Client: One tryptophan on the target is surrounded by residues from all the binding loops of my nanobody. The target is a bacterial GIY-YIG nuclease family protein, possibly just one domain of it.

Target sequence: MARAFYVYILASETRELYVGITNNLARRLVQHRDGTDPYRYVFRHATTRLVHVETAGEARDAIQREKQLKGWTRRRKLALIEETNPAWDDLTVAWRIL

Starting nanobody: QVQLQESGGGLVQAGGSLTLSCAVSGLISRYALVGWFRQAPGKEREFVAAINWIVGNTYYTDSVKGRFTISRDNAKNTVFLQMNSLKPEDTAVYYCAASLRLGGSGYSSPSYYDYWGQGTQVTVSS

Consultant: That is the target's Trp95, in a helix. Numbering runs sequentially along each chain, with no antibody scheme. Every structure and change in binding we discuss is a computational prediction, not an observation.

The binder's Ala32, Ile54, Val55 and Leu102 all lie against Trp95, and its Asn57 hydrogen-bonds to that residue's backbone. The binder's CDR1 meets a target strand at Glu54 and Thr55.

Client: The first trial is Ser29→Asp/Gly103→Met, in CDR1 and CDR3. How does it fare?

Consultant: It is expected to reduce affinity. Ser29 hydrogen-bonds through its backbone to the target's Thr55, while Gly103 only grazes the target's Thr84, Asn85, Asp89 and Leu91. The variant has no reliable docked position, so I cannot describe new contacts or blame either swap.

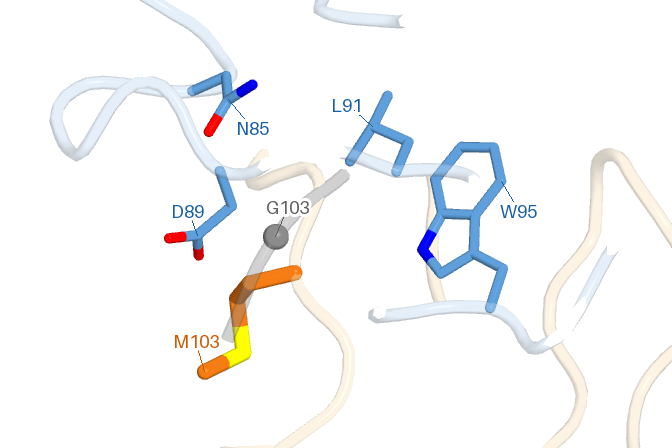
Gly103→Met near the target's Asn85, Asp89, Leu91 and Trp95, with the old side chain gray, the new one orange and target residues blue. Dashes in these pictures mark polar contacts in a single prediction; the text goes by what most predictions agree on, which may be fewer bonds.

Client: What about Leu102→Asp alone, in CDR3?

Consultant: That is inferior by the score. Leu102 nestles among the target's His52, Thr84, Leu91 and Trp95, and its backbone hydrogen-bonds to Thr84 and Trp95. With aspartate, the binding arrangement becomes uncertain. A short, charged side chain probably pays to shed its water without replacing leucine's nonpolar contact.

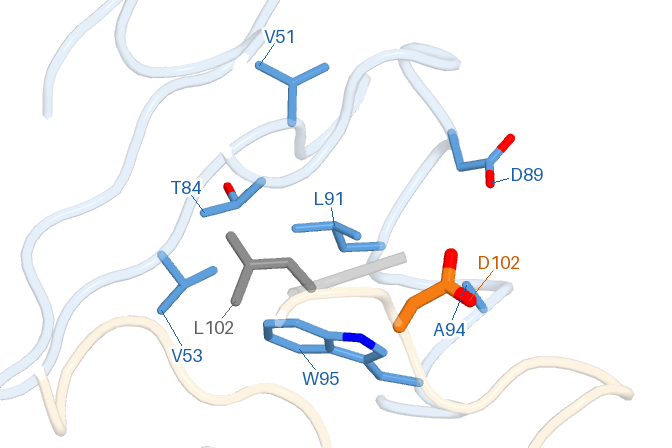
Leu102→Asp among the target's Val53, Thr84, Leu91 and Trp95.

Client: And Ile28→Leu in CDR1, with Leu100→Asp/Arg101→Lys in CDR3?

Consultant: Predicted affinity is about unchanged. Ile28 brushes the target's Glu54 and Thr55, and leucine brushes only Thr55. Binder positions 100 and 101 skim the target's Thr84 before and after. The binder's Asn52 gains contact with Trp95, but the swaps themselves seem too peripheral to matter much.

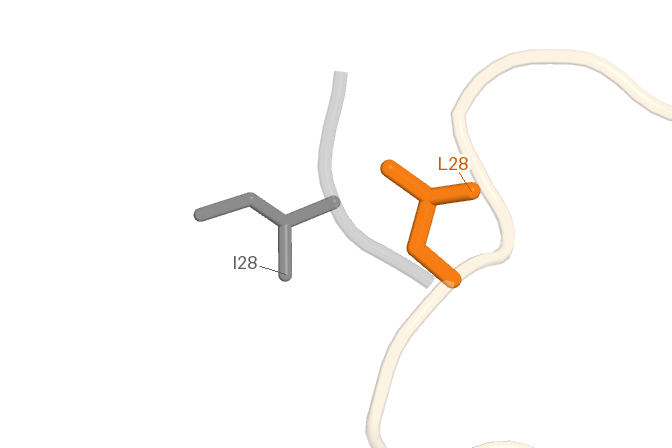
Ile28→Leu, with the old binder laid onto the new pose and no target residue close enough to draw.

Client: How does Leu102→Val do?

Consultant: Affinity is expected to fall, and the binder can no longer be placed with confidence. Valine is nonpolar too, so that property alone is not enough. Being shorter and branched next to the backbone, it may fail to fill the space leucine occupies between the target's Thr84, Leu91 and Trp95.

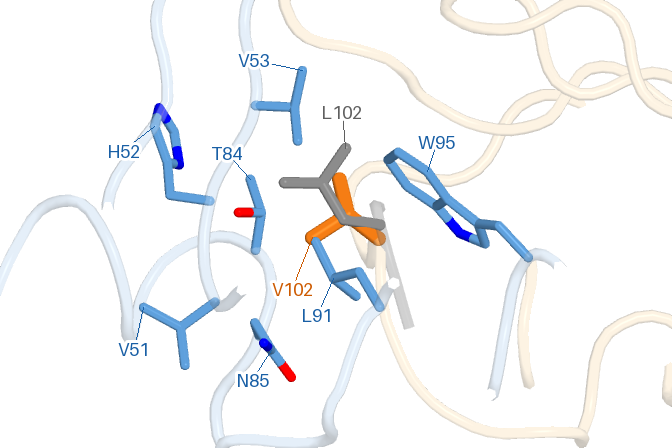
Leu102→Val beside the target's His52, Thr84, Leu91 and Trp95.

Client: What comes of Ser29→Asp/Arg101→Ile/Gly103→Lys?

Consultant: It is inferior to the incumbent by the score. No dependable complex emerges to show what becomes of Ser29's bonds to the target's Thr55, or of the light contacts at binder positions 101 and 103. Both trials with Asp29 also replace Gly103, so an unwelcome acid and the loss of a flexible glycine are equally possible causes.

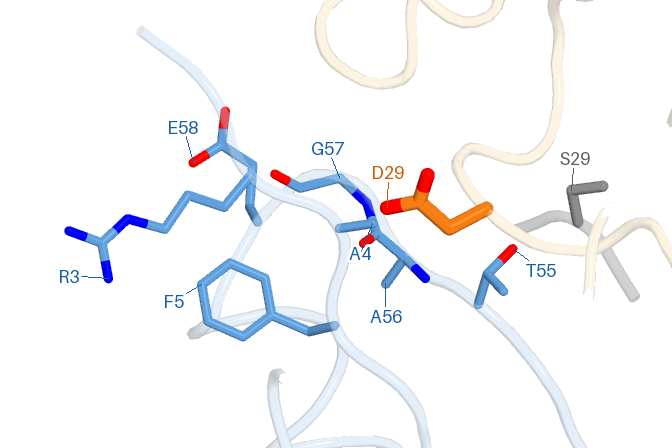
Ser29→Asp near the target's Thr55, Ala56 and Glu58, with the variant laid onto the earlier design's pose.

Client: And Ser29→Lys/Leu102→Arg?

Consultant: This pair is expected to reduce affinity. It alters the residues that make backbone bonds to the target's Thr55 and Thr84, and the resulting placement is unreliable. Arginine's broad charged tip may fit poorly where leucine sits, but Lys29 could also be responsible.

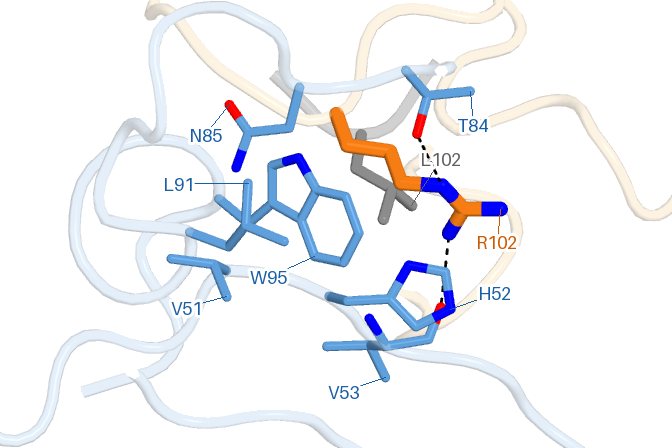
Leu102→Arg near the target's His52, Thr84, Leu91 and Trp95.

Client: What about Ser29→Phe, with Asn57→Arg in CDR2?

Consultant: By the score, it is level with the incumbent. Phe29 gives up the hydrogen bonds to the target's Thr55 and merely grazes it, and the binder's Arg30 loses its salt bridge to the target's Glu83. Arg57 keeps asparagine's bond to the Trp95 backbone and adds contact with the target's Arg96, though that brings like charges together. Gains and losses may cancel.

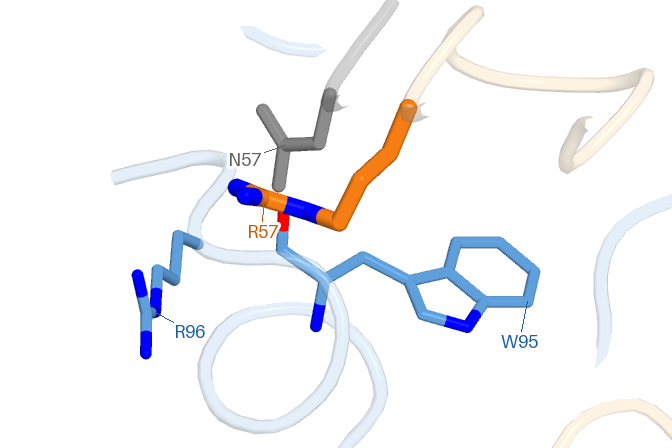
Asn57→Arg next to the target's Trp95 and Arg96.

Client: How does Gly104→Leu, in CDR3, compare?

Consultant: It is expected to enhance affinity, and it becomes the incumbent. Glycine offers only a backbone hydrogen bond to the target's Asp89. Leucine trades that for side-chain contact with the target's Ala94 and Trp95, and the binder's Asn52 also settles against Trp95. This swap comes alone, so it earns the credit, probably by covering more of that nonpolar surface.

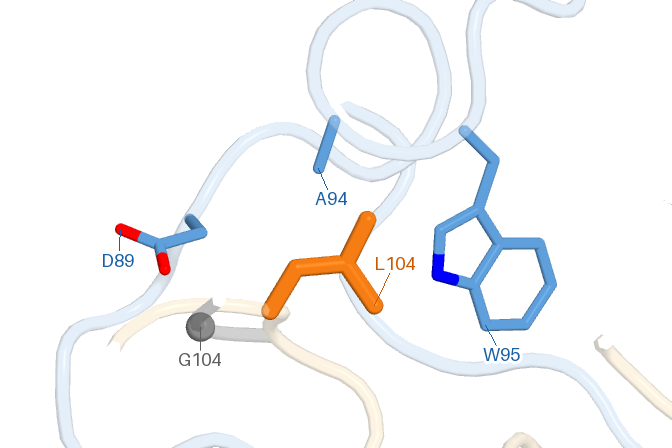
Gly104→Leu beside the target's Asp89, Ala94 and Trp95.

Client: And Arg30→Leu in CDR1, with Tyr59→Phe in CDR2?

Consultant: That is far inferior by the score. Arg30 rests on the target's Glu54 and forms a salt bridge with Glu83, despite the target's positive Arg65 nearby. Leu30 holds no lasting contact here, and Ser29 loses its backbone pairing with the target's Thr55.

Phe59 still skims the target's Ala94 but no longer Arg96, and Leu104 gains a backbone bond to the target's Asp89. CDR1 seems to loosen, though either swap could be behind that.

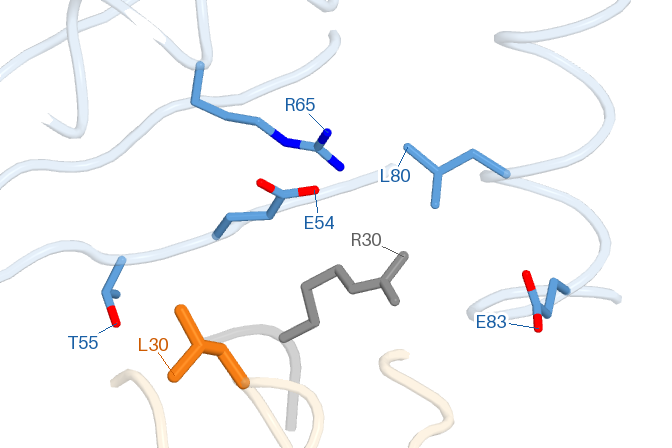
Arg30→Leu near the target's Glu54, Arg65 and Glu83.

Client: What do you make of Arg30→Tyr/Leu100→Lys/Leu102→Tyr?

Consultant: A large drop in affinity is expected. Tyr30 lies against the target's Glu54 and Thr84, while Lys100 takes over the salt bridge to Glu83. Tyr102 keeps leucine's contacts, reaches the target's Asn85 and hydrogen-bonds to the backbone of its Val53. These contacts look favorable and do not explain the loss.

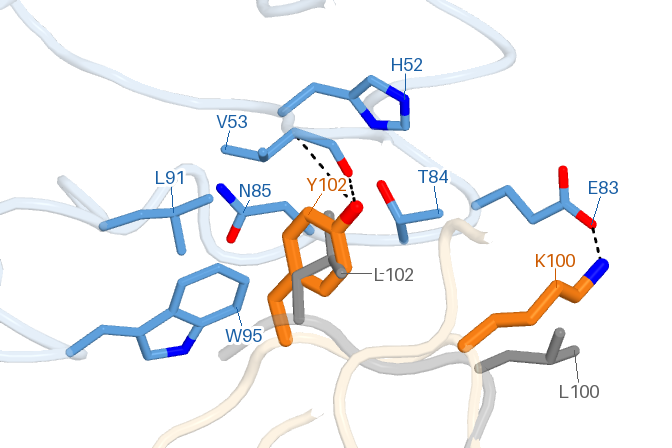
Leu102→Tyr and Leu100→Lys near the target's Val53, Glu83, Thr84 and Trp95.

Client: And Ser29→Asn/Arg30→Glu?

Consultant: It is far inferior to the incumbent by the score, with no trustworthy docking. Glu30 puts a negative charge where arginine meets the target's Glu54 and Glu83, so repulsion is plausible. Asn29 might also disturb the backbone pairing with the target's Thr55.

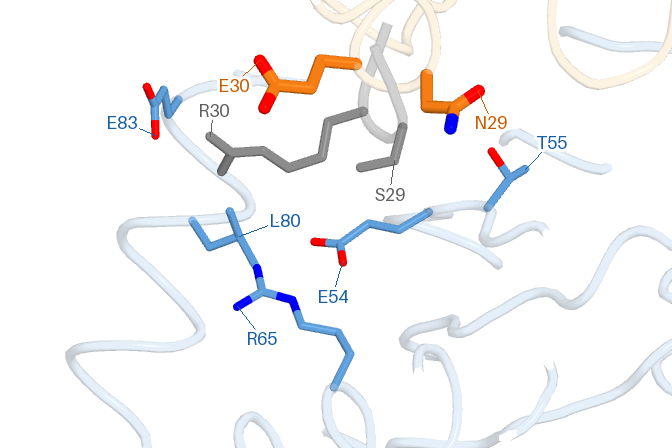
Arg30→Glu and Ser29→Asn near the target's Glu54, Thr55 and Glu83.

Client: How about Tyr31→Leu in CDR1, with Ile54→Val in CDR2?

Consultant: Together they are expected to enhance affinity, and both carry forward. Binder position 31 has no persistent target contact either way. Val54 keeps isoleucine's contacts with the target's Tyr6, Thr55 and Trp95, but not Val53. The binder's Ala32 leaves Trp95, and its Arg30 gains a salt bridge to the target's Glu54. The smaller side chains may let the loops settle differently, but I cannot divide the credit.

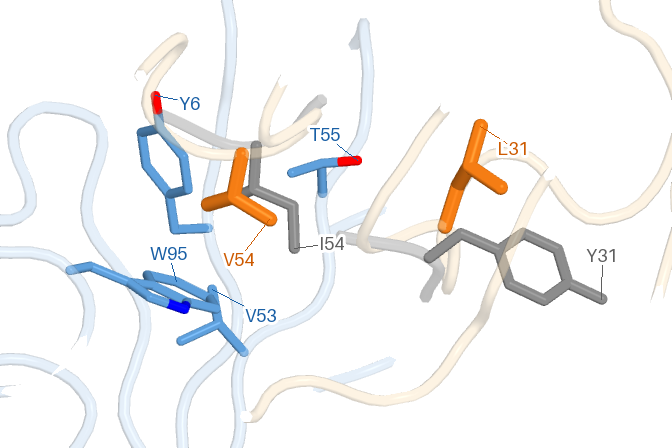
Ile54→Val and Tyr31→Leu, with the target's Tyr6, Val53, Thr55 and Trp95.

Client: What happens with Arg30→Tyr/Leu102→Phe?

Consultant: Affinity is expected to fall sharply, and the binder's position is uncertain. The swaps remove arginine's bridges to the target's Glu54 and Glu83 and put a rigid ring in leucine's place beside Trp95. Both trials with rings at binder positions 30 and 102 fare badly, which suggests a poor fit without showing where.

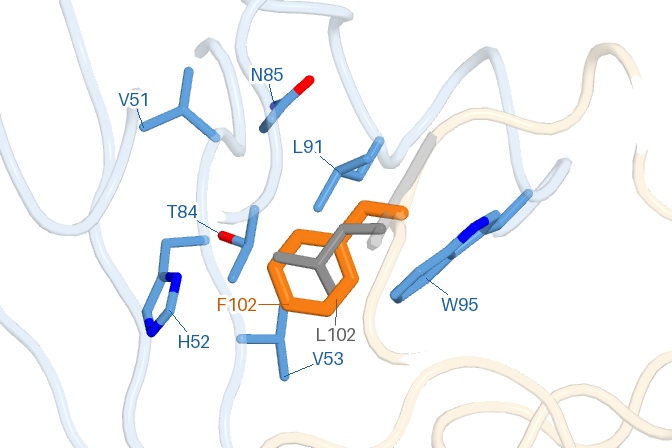
Leu102→Phe among the target's His52, Thr84, Leu91 and Trp95.

Client: And Arg30→Leu, with Ser108→Thr in CDR3?

Consultant: No real change in affinity is expected, so the incumbent stays. Leu30 loses both salt bridges but this time rests on the target's Glu54, and it no longer places a positive charge near Arg65. Binder position 108 makes no stable contact before or after. The bridges therefore look dispensable in this setting, and the earlier loss with Leu30 may reflect Phe59 or the different neighbors at binder positions 31 and 54.

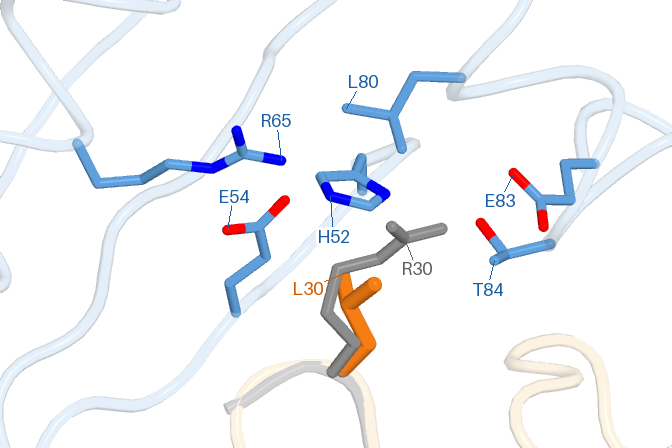
Arg30→Leu beside the target's Glu54, Arg65 and Glu83.

Client: How does Ser29→Phe/Arg101→Gly/Leu104→Ala fare?

Consultant: By the score, it is far inferior. Phe29 keeps the backbone pairing and spreads over the target's Glu54, Thr55, Ala56 and Arg65, while the binder's Arg30 loses its bridge to Glu54. Gly101 skims the target's Thr84, as arginine does. Ala104 gives up the contact with Trp95 and only brushes the target's Asp89 and Ala94. That lost cover may contribute, as may a floppier CDR3.

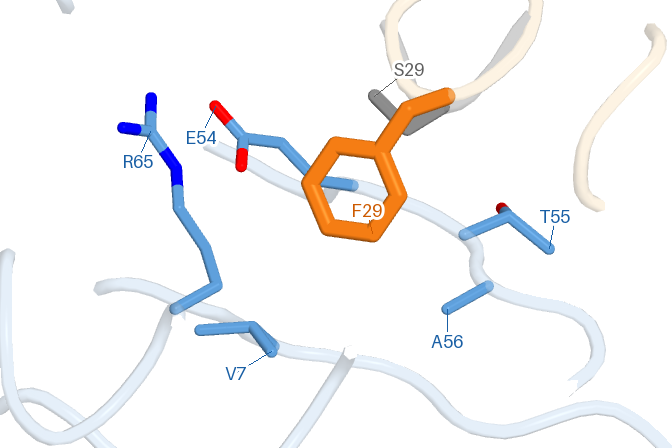
Ser29→Phe near the target's Glu54, Thr55, Ala56 and Arg65.

Client: And Arg30→Ser/Leu100→His?

Consultant: These are expected to reduce affinity greatly. Ser30 keeps neither the salt bridges nor the contact with the target's Glu54, while His100 grazes the target's Thr84 much as leucine does. Ser29 gains a bond to the target's Thr55, and Leu104 a contact with its Ala94, apparently without compensating. Serine may simply be too short, though histidine's part is not isolated.

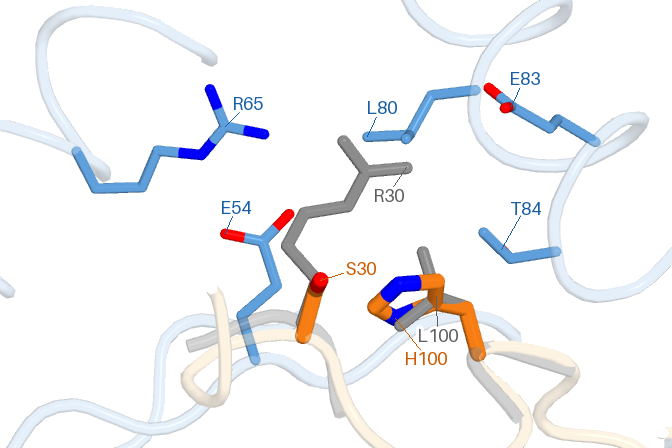
Arg30→Ser and Leu100→His near the target's Glu54, Glu83 and Thr84.

Client: What about Ser29→Arg/Gly103→Asp/Leu104→Asp?

Consultant: It roughly ties with the incumbent by the score. Arg29 keeps the backbone pairing with the target's Thr55 and takes over Arg30's bridge to Glu54, along with the closeness to the target's positive Arg65. Asp103 sits near the target's like-charged Asp89. Asp104 only grazes Ala94 and Trp95, and the binder's Asn52 leaves Trp95 too. The contacts do not fully explain the tie, but Leu104 is evidently not essential in every combination.

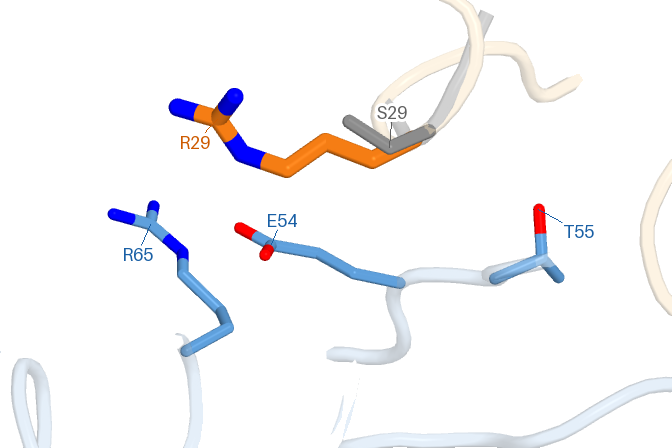
Ser29→Arg beside the target's Glu54, Thr55 and Arg65.

Client: And Arg30→Leu/Leu102→Lys, with Ser105→Asp in CDR3?

Consultant: This is superior by the score and becomes the incumbent. Leu30 again rests on the target's Glu54 without salt bridges, and binder position 105 has no lasting contact either way. Lys102 keeps leucine's backbone bonds and its contacts with the target's Thr84, Leu91 and Trp95. It exchanges His52 for Asn85 and hydrogen-bonds to the backbone of the target's Val53.

Lysine's slender hydrocarbon stem can stand in for leucine while its amine reaches a polar partner. That is a plausible source of the gain, but the swap is not isolated, and Tyr102 also bonds to Val53 in a much poorer design.

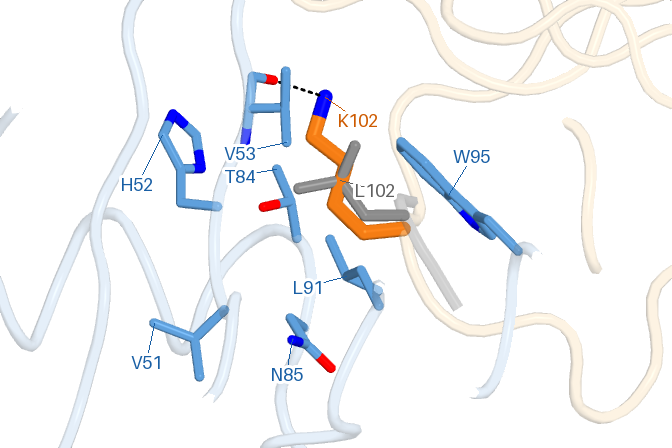
Leu102→Lys among the target's Val53, Thr84, Asn85, Leu91 and Trp95.

Client: Which design is best overall?

Consultant: That last one, carrying Arg30→Leu/Tyr31→Leu/Ile54→Val/Leu102→Lys/Gly104→Leu/Ser105→Asp. It is far superior to the start by the score, and its interface is predicted with confidence.

Final nanobody: QVQLQESGGGLVQAGGSLTLSCAVSGLISLLALVGWFRQAPGKEREFVAAINWVVGNTYYTDSVKGRFTISRDNAKNTVFLQMNSLKPEDTAVYYCAASLRKGLDGYSSPSYYDYWGQGTQVTVSS

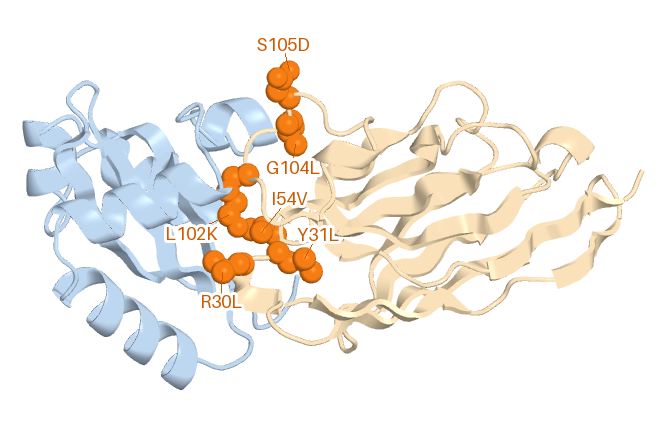
The whole final complex, with the target pale blue, the binder pale orange and the side chains that differ from the start as orange spheres.

Client: So what does this target want from a binder?

Consultant: The predictions favor surrounding its Trp95. The binder's Val54 and Val55 supply compact nonpolar side chains there, also reaching the target's Tyr6 and Ile97 respectively. The binder's Asn52 and Leu104 add cover, and its Asn57 bonds to the tryptophan's backbone.

At binder position 102, they favor leucine or lysine, flexible and long enough to lie along the target's Thr84, Leu91 and Trp95. In CDR1, they favor Ser29 pairing with the backbone of the target's Thr55, and arginine or, depending on context, leucine at position 30 resting on the target's Glu54.

The clearest things to avoid are aspartate and valine at binder position 102. Arginine or a ring there, aspartate at 29, and glutamate, serine or tyrosine at 30 also look unfavorable, though they appear only alongside other swaps.